A glutamine on a strand of the target, a DUF3052 domain-containing protein, lies at the heart of this site. It hydrogen-bonds to the backbone of both a loop and a strand of the starting design, a 63-residue minibinder.

Target sequence: MNSKLLSKLGWKPGRTMLAMGRPETLMHFEPFPSAPETGPVDLLLGFAARSVDVAVLLDALLPRYARSNRLWLAYPKRSGAIRSDLSRDAGWEALVPHDLLPVTQVALDATWSALRFRYRDEIRTLTRKGA

Starting binder: MYRLIARLDDDPDFVHERESDEPDALSVVSDGFLEAYAKHYGPEAAAKIDIDDIDWTVEFIDI

The two are predicted to dock like this:
Amino acid sequence: MNSKLLSKLGWKPGRTMLAMGRPETLMHFEPFPSAPETGPVDLLLGFAARSVDVAVLLDALLPRYARSNRLWLAYPKRSGAIRSDLSRDAGWEALVPHDLLPVTQVALDATWSALRFRYRDEIRTLTRKGA
Amino acid sequence: MYRLIARLDDDPDFVHERESDEPDALSVVSDGFLEAYAKHYGPEAAAKIDIDDIDWTVEFIDI
Repeated sequence: MNSKLLSKLGWKPGRTMLAMGRPETLMHFEPFPSAPETGPVDLLLGFAARSVDVAVLLDALLPRYARSNRLWLAYPKRSGAIRSDLSRDAGWEALVPHDLLPVTQVALDATWSALRFRYRDEIRTLTRKGA
Repeated sequence: MYRLIARLDDDPDFVHERESDEPDALSVVSDGFLEAYAKHYGPEAAAKIDIDDIDWTVEFIDI
């Protein structure tokens, strides 16, 4: 049970979760409640091994994302076993048309770290004083 | 302006917090955390830190 990792991602009992591209070493991220077949999911997690995977994951996950929910994309650590053109700082060009911004990072294991993304308009809404 | 809070999972009591208006939070978190870590534990310890291991979040501060 990787309850600590799920908690770091913001999972709680009763929240729905959908993970894509999970590596075998992290098969424990499947939540107890299943995701609905359609509509928004509380916690989305996509594993991108290379920069080309980011666009594929966004195409699949963004239709299931609602503002203030959690959208995570995991990427290979530089110190990990996977060599990739995707890193914390590079390979995220597919985010640009969507205007998605990183707001949180959590380490998952020796191979993977994850960034949480939100739309820019969510951030302005959340940070606007007196609105 | 945002508040950045950063820590390592295996040293949860060492917390780096800072405020910034800079748009590139990724650079702010790595530069700030590593500098604070080096000041606290020494530069040899900080040199072993992988920036992909830093847990961090950004929060808006009430002004």

The glutamine is target Gln105, and the site around it includes the basic Lys8, Lys77 and Arg88. All structures and outcomes here are computed predictions, untested by experiment. Each step mutates the baseline, the best binder so far, which changes only when a variant improves on it.

## Step 1: Position 52

Asp52→Asn likely makes a far poorer binder than the baseline. This loop aspartate hydrogen-bonds to target Tyr75, Ser113 and the Arg78 backbone, and rests against Tyr75 and Lys77. With asparagine, no reliable complex emerges. Since the side chains are similar in size, the negative charge or hydrogen-bond acceptor pattern probably matters.

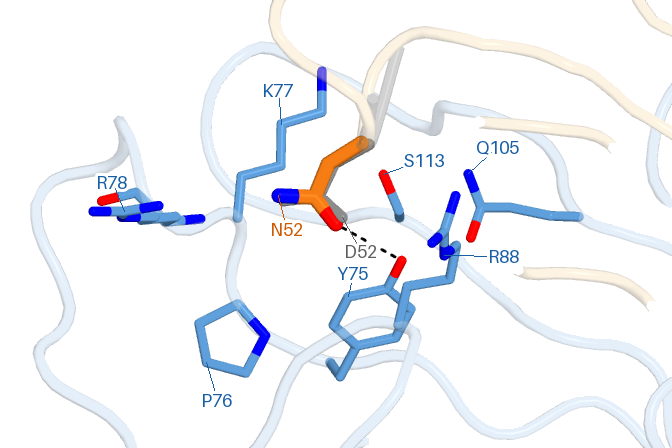
Asp52→Asn, with the old side chain gray, the new one orange, and target residues including Tyr75, Lys77 and Arg78 blue. Each close-up shows one of several predicted models, with close polar atoms joined by dashes; some don't hold up in repeat predictions, and the text doesn't count them.

## Step 2: Positions 9, 53 and 56

If Asp9→Trp/Asp53→Gln/Trp56→Leu is applied, binding is predicted to fall sharply. In the baseline, Asp9 forms salt bridges with target Lys4 and Lys8, Asp53 pairs with target Lys77, and Trp56 covers target Pro102 through Gln105 and Leu115. The variant cannot be placed confidently; lost charges, the smaller side chain at 56, or both could be responsible.

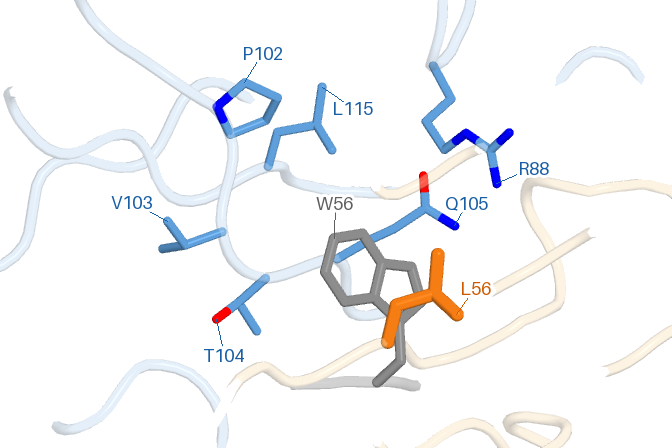
Trp56→Leu beside target Pro102, Val103, Gln105 and Leu115.

## Step 3: Positions 51, 53 and 60

For Ile51→Val/Asp53→Glu/Phe60→Lys, modelled binding is much weaker than the baseline's. Val51 keeps the backbone bond to target Gln105, Glu53 keeps the salt bridge to target Lys77, and Lys60 gains a hydrogen bond to the target's Arg124 backbone. Elsewhere, binder Leu26 loses contact with target Arg88. These changes hardly explain so large a decline.

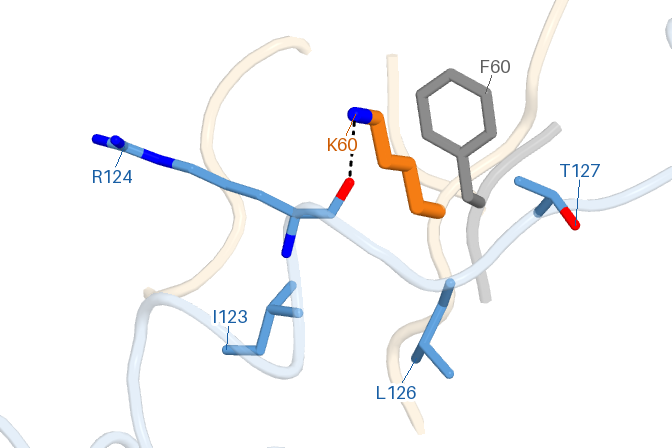
Phe60→Lys near target Ile123, Arg124 and Leu126.

## Step 4: Position 26

Relative to the baseline, Leu26→Ala seems to leave predicted complex formation unaffected. This helix position loses its backbone hydrogen bond to target Arg88 but still leans against that residue, so leucine's bulk appears dispensable. The baseline stands.

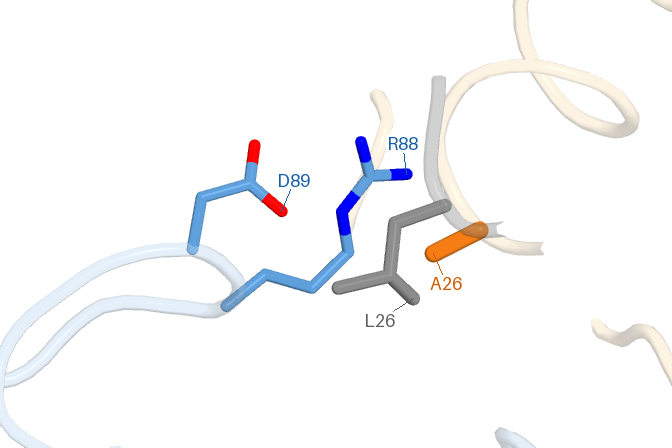
Leu26→Ala beside target Arg88 and Asp89.

## Step 5: Positions 26, 30 and 55

Leu26→Ala/Ser30→Thr/Asp55→Asn is predicted to make a better binder. Thr30 hydrogen-bonds to target Arg88, which serine only grazed. On the binder's third strand, Asn55 gives up a salt bridge to target Lys8 and packing against Val106, but keeps the bond to the target's Ala107 backbone. Ala26 alone was neutral, which points toward the other mutations without separating them. All three enter the baseline.

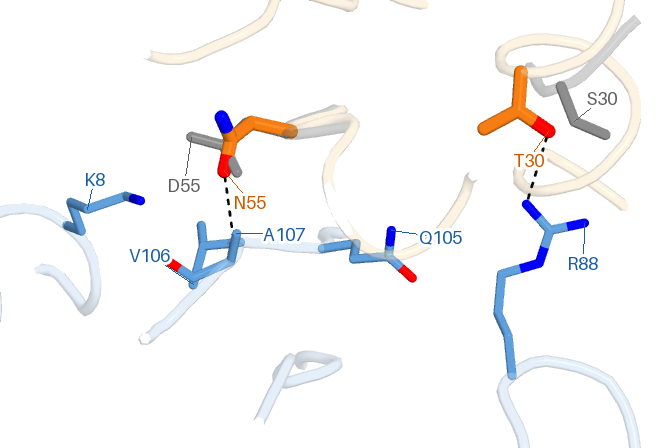
Asp55→Asn and Ser30→Thr with target Lys8, Arg88 and Ala107.

## Step 6: Position 27

If Ser27→Arg is applied, binding is expected to stay flat. This helix serine only brushes target Arg88 and Asp89, and arginine brushes Arg88 alone, perhaps too lightly for its charge to matter. Serine stays.

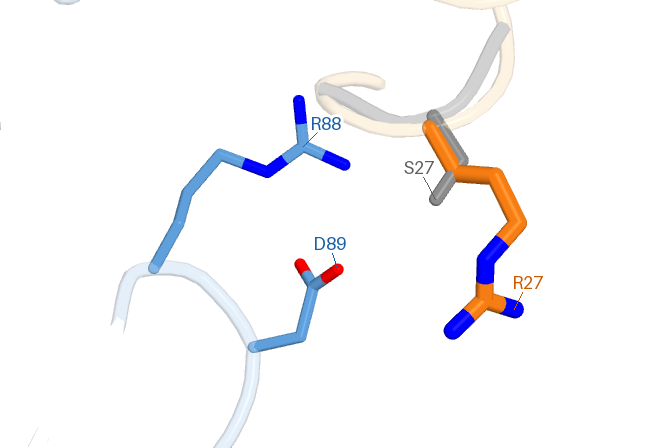
Ser27→Arg near target Arg88 and Asp89.

## Step 7: Position 61

The Ile61→Val variant has computed binding on par with the baseline's. Neither side chain makes lasting contact with the target from the binder's tail, and the mutation is not kept.

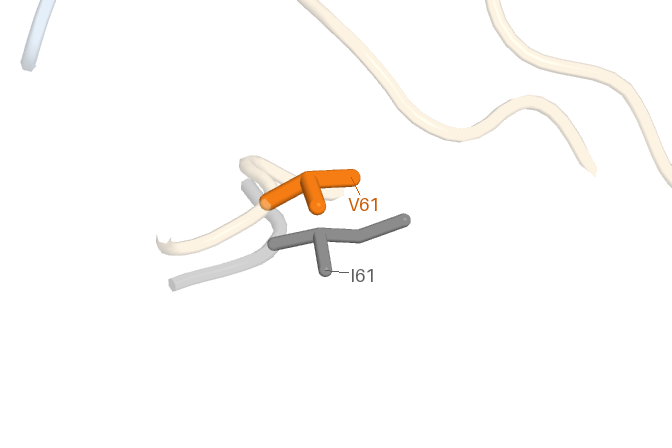
Ile61→Val, with no target residue close enough to draw.

## Step 8: Positions 2, 52 and 53

Relative to the baseline, Tyr2→Arg/Asp52→Ala/Asp53→Glu is predicted to strongly disfavor complex formation. No dependable bound arrangement remains. The mutations remove an aromatic ring that lay against target Ile123 and the carboxylate beside target Tyr75 and Arg78. Step 1 makes the loss of Asp52 a plausible cause, though it is not isolated here.

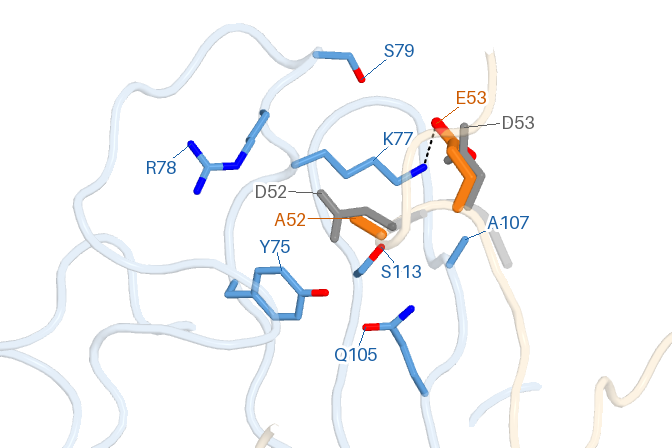
Asp52→Ala/Asp53→Glu with target Tyr75, Lys77, Arg78 and Ser113.

## Step 9: Position 17

Glu17→Val is predicted to match the baseline. This position on the binder's second strand has no persistent target partner before or after, and glutamate is retained.

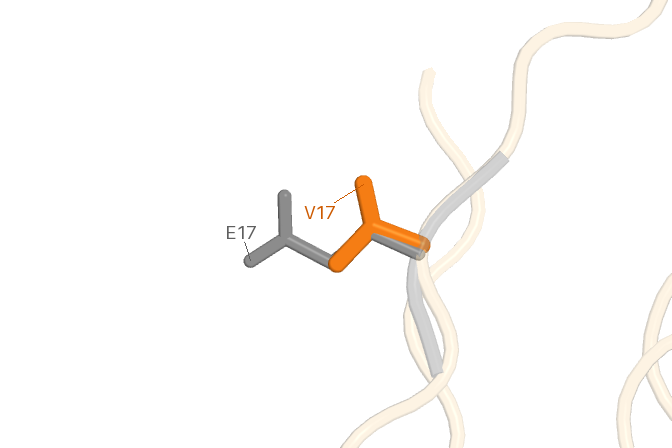
Glu17→Val, with no target residue within drawing range.

## Step 10: Positions 56, 57 and 60

If Trp56→Lys/Thr57→Ile/Phe60→Tyr is applied, predicted binding drops steeply. The binder's placement becomes uncertain. Lysine lacks the broad ring that Trp56 lays across the target strand, and isoleucine lacks a hydroxyl to replace Thr57's hydrogen bond with target Thr104. As in step 2, losing tryptophan is a suspected but unproven cause.

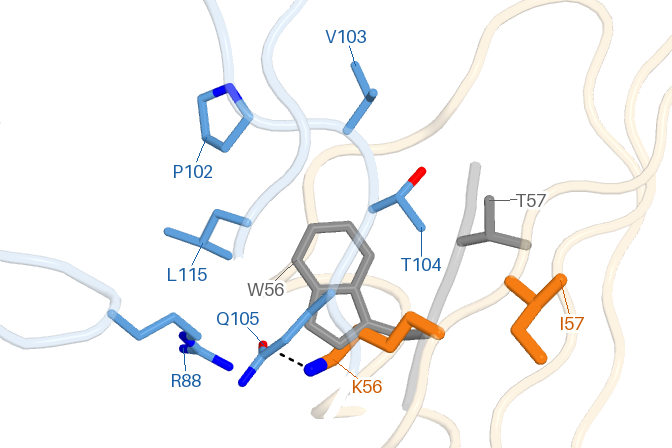
Trp56→Lys/Thr57→Ile against target Pro102 through Gln105 and Leu115.

## Step 11: Position 60

For Phe60→Pro, modelled binding is stronger than the baseline's. Phenylalanine skims target Leu126, and proline only skims target Ile123 and Thr125. The gains lie elsewhere: binder Pro23 now packs against target Leu101 and Ile123, and binder Asp24 against Leu101. Proline's small, backbone-restricting ring may let that loop settle closer. Pro60 joins the baseline.

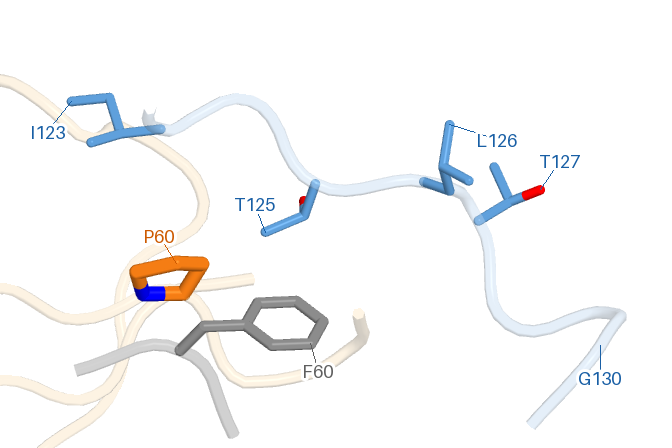
Phe60→Pro near target Ile123, Thr125 and Leu126.

## Step 12: Position 55

Relative to the baseline, Asn55→Asp seems to disfavor the modelled complex. Asn55 by now hydrogen-bonds to target Lys8 as well as the Ala107 backbone. Aspartate restores the salt bridge to target Lys8 and packing against Val106, while binder Asp24 leaves target Leu101. This reversal isolates a preference for asparagine, which stays. The local contacts do not explain it, but evidently a salt bridge need not beat a neutral hydrogen bond.

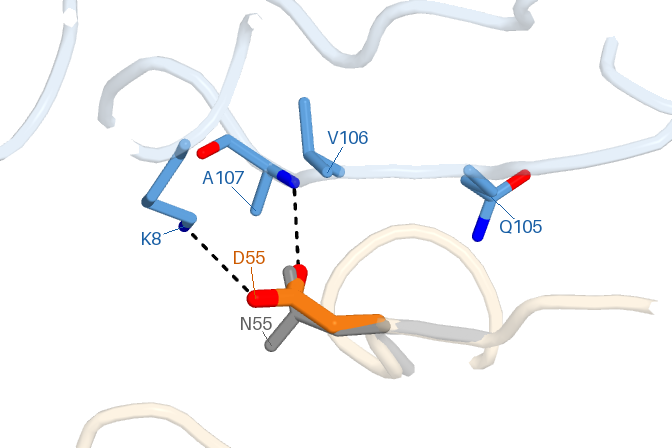
Asn55→Asp beside target Lys8, Val106 and Ala107.

## Step 13: Positions 2, 58 and 62

Tyr2→Gln/Val58→Pro/Asp62→Ala is expected to make a poorer binder. Gln2 rests on target Thr127, abandoning tyrosine's hold on target Ile123 and Thr125. Pro58 has no amide hydrogen and loses the backbone pairing with target Val103. Binder Pro23, Asp24 and Trp56 also shed packing. Either mutation could contribute, whereas Asp62 had little contact to lose.

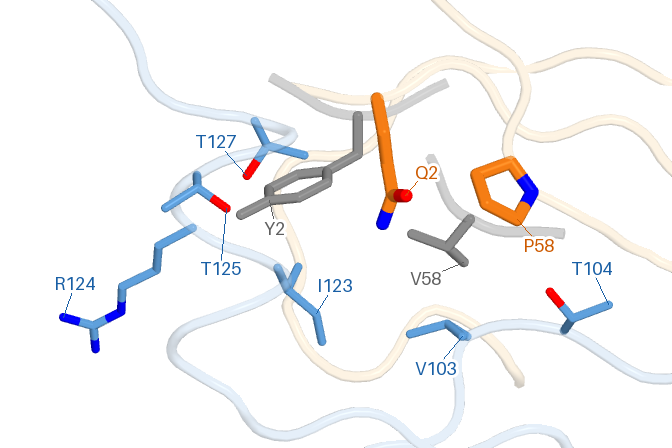
Tyr2→Gln/Val58→Pro with target Val103, Ile123, Thr125 and Thr127.

## Step 14: Positions 23, 53 and 61

If Pro23→Val/Asp53→Glu/Ile61→Val is applied, binding is predicted to go down. Proline sat against target Leu101 and Ile123, but valine merely grazes target Leu101 and Arg120. Glu53 preserves the salt bridge to target Lys77, and Val61 was neutral earlier, so lost packing at 23 is a reasonable, unisolated explanation.

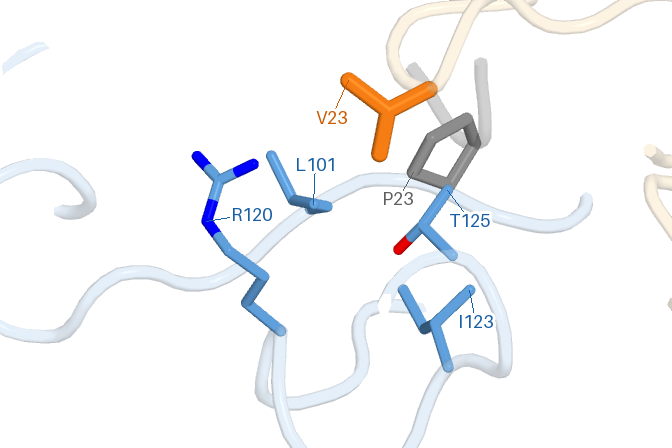
Pro23→Val near target Leu101, Arg120 and Ile123.

## Step 15: Position 60

The Pro60→His variant has weaker computed binding than the baseline. Histidine packs against target Arg124 and Leu126, making fuller contact than proline does. As in step 11, proline's value seems to lie in shaping the binder more than in touching the target.

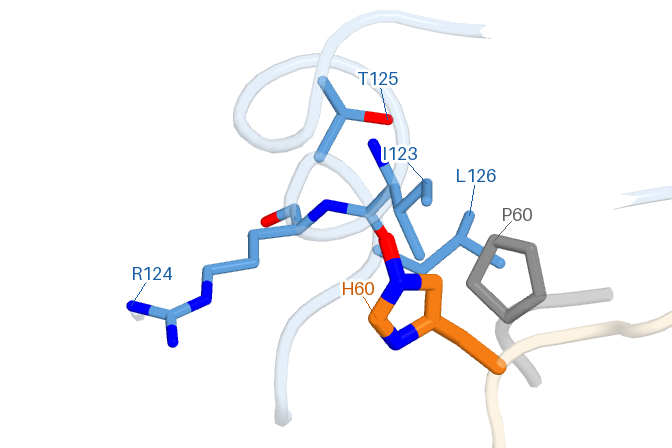
Pro60→His beside target Ile123 through Leu126.

## Step 16: Positions 52, 55 and 62

Relative to the baseline, Asp52→Trp/Asn55→Gln/Asp62→Thr is expected to greatly disfavor complex formation. No trustworthy binding mode appears. Tryptophan probably fits poorly in the polar niche beside target Tyr75 and Arg78, and the longer Gln55 might also miss target Lys8 and Ala107.

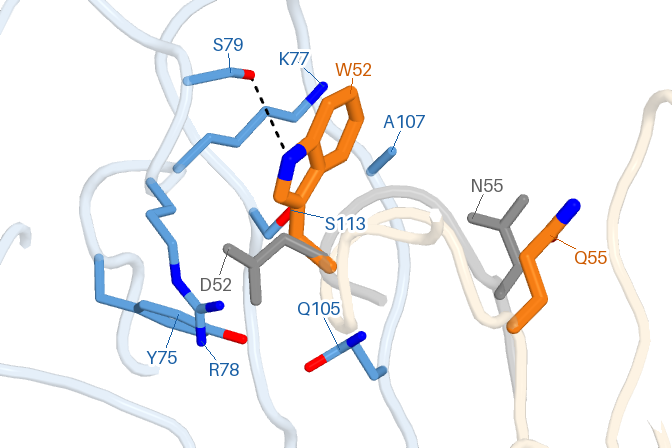
Asp52→Trp/Asn55→Gln with target Tyr75, Arg78, Ala107 and Ser113.

## Step 17: Positions 23, 51 and 62

Pro23→Met/Ile51→Lys/Asp62→Asn is predicted to make a poorer binder. Met23 retains packing against target Leu101 and Ile123, and position 62 loses only a glancing contact. Lys51 keeps its backbone bond to target Gln105 but brings positive charge near target Arg88, while binder Asp50 loses its bond to the target's Ser79 backbone. Repulsion may be unsettling the loop.

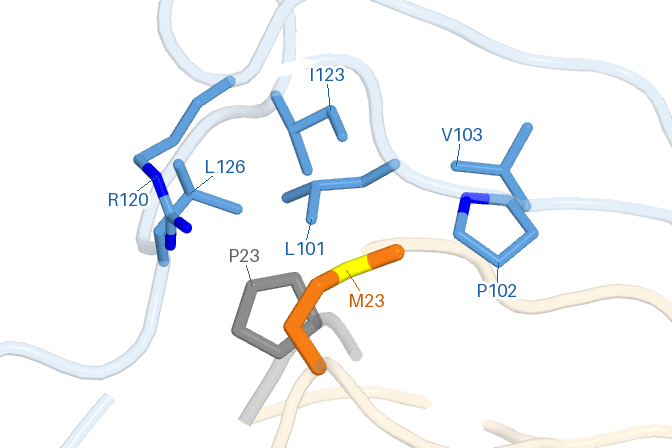
Pro23→Met near target Leu101, Arg120 and Ile123.

## Step 18: Position 27

If Ser27→Glu is applied, modelled binding stays level. Glutamate, like arginine before it, scarcely reaches target Arg88. The position appears indifferent to either charge, and serine remains.

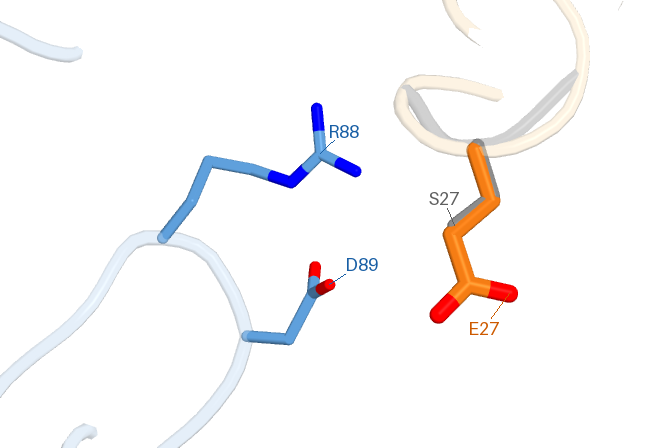
Ser27→Glu near target Arg88 and Asp89.

## Step 19: Positions 50, 52 and 62

For Asp50→Lys/Asp52→Pro/Asp62→Glu, predicted binding is far weaker than the baseline's. Lys50 loses the hydrogen bonds to target Ser79. Pro52 still lies against target Tyr75 and Lys77, and its backbone bonds to target Gln105 and Ser113, but the hydrogen bonds to target Tyr75 and Arg78 vanish. Glu62 remains peripheral. Packing apparently cannot replace this loop's acidic groups.

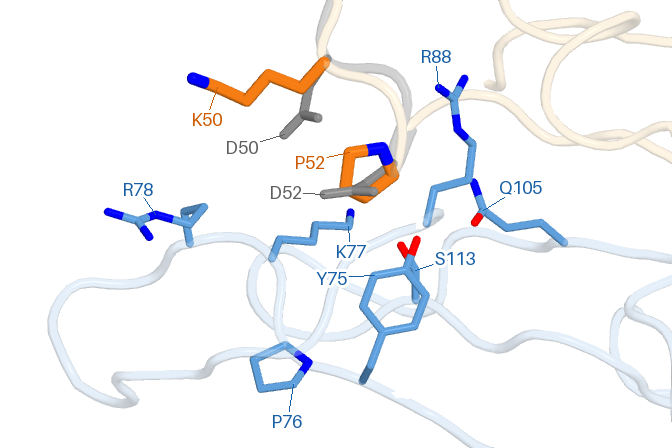
Asp52→Pro and Asp50→Lys with target Tyr75, Lys77, Arg78 and Ser113.

## The resulting design

The best design is the baseline from step 11, carrying Leu26→Ala/Ser30→Thr/Asp55→Asn/Phe60→Pro. It is predicted to bind far better than the start, with a confidently modelled interface.

Final binder: MYRLIARLDDDPDFVHERESDEPDAASVVTDGFLEAYAKHYGPEAAAKIDIDDINWTVEPIDI

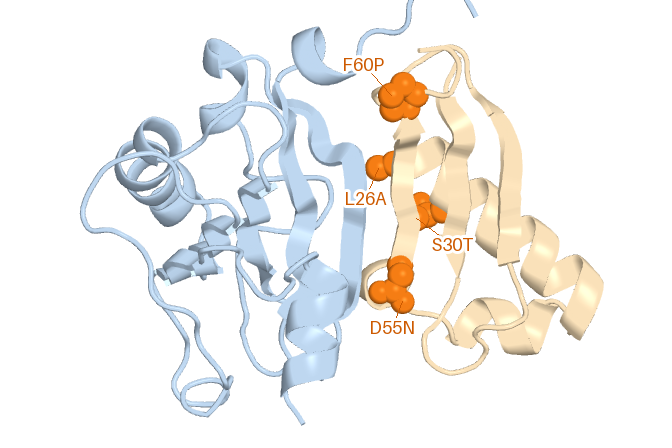
The final complex, with the target pale blue, the binder pale orange and side chains that differ from the start as orange spheres.

The predictions favor an acidic binder loop leading into a strand that pairs with target Val103 through Gln105. Asp52 is the clearest requirement, since even asparagine fares badly there. Beside it, Asp50 and Asp53 engage target Ser79 and Lys77. On the binder strand, neutral Asn55 is preferred to aspartate, and combined mutations suggest keeping a large aromatic at 56 and a free backbone amide at 58.

Around this core, the models favor Pro60, binder Tyr2 and Pro23 against the target's nonpolar Leu101 and Ile123 patch, and possibly Thr30 as a partner for target Arg88. Binder positions 17, 26, 27 and 61 tolerate the single mutations tried. The predictions argue against replacing Asp52 or putting a bulky ring at 60 and, less directly, against lysine at 50 or 51, proline at 58 and the loss of Trp56.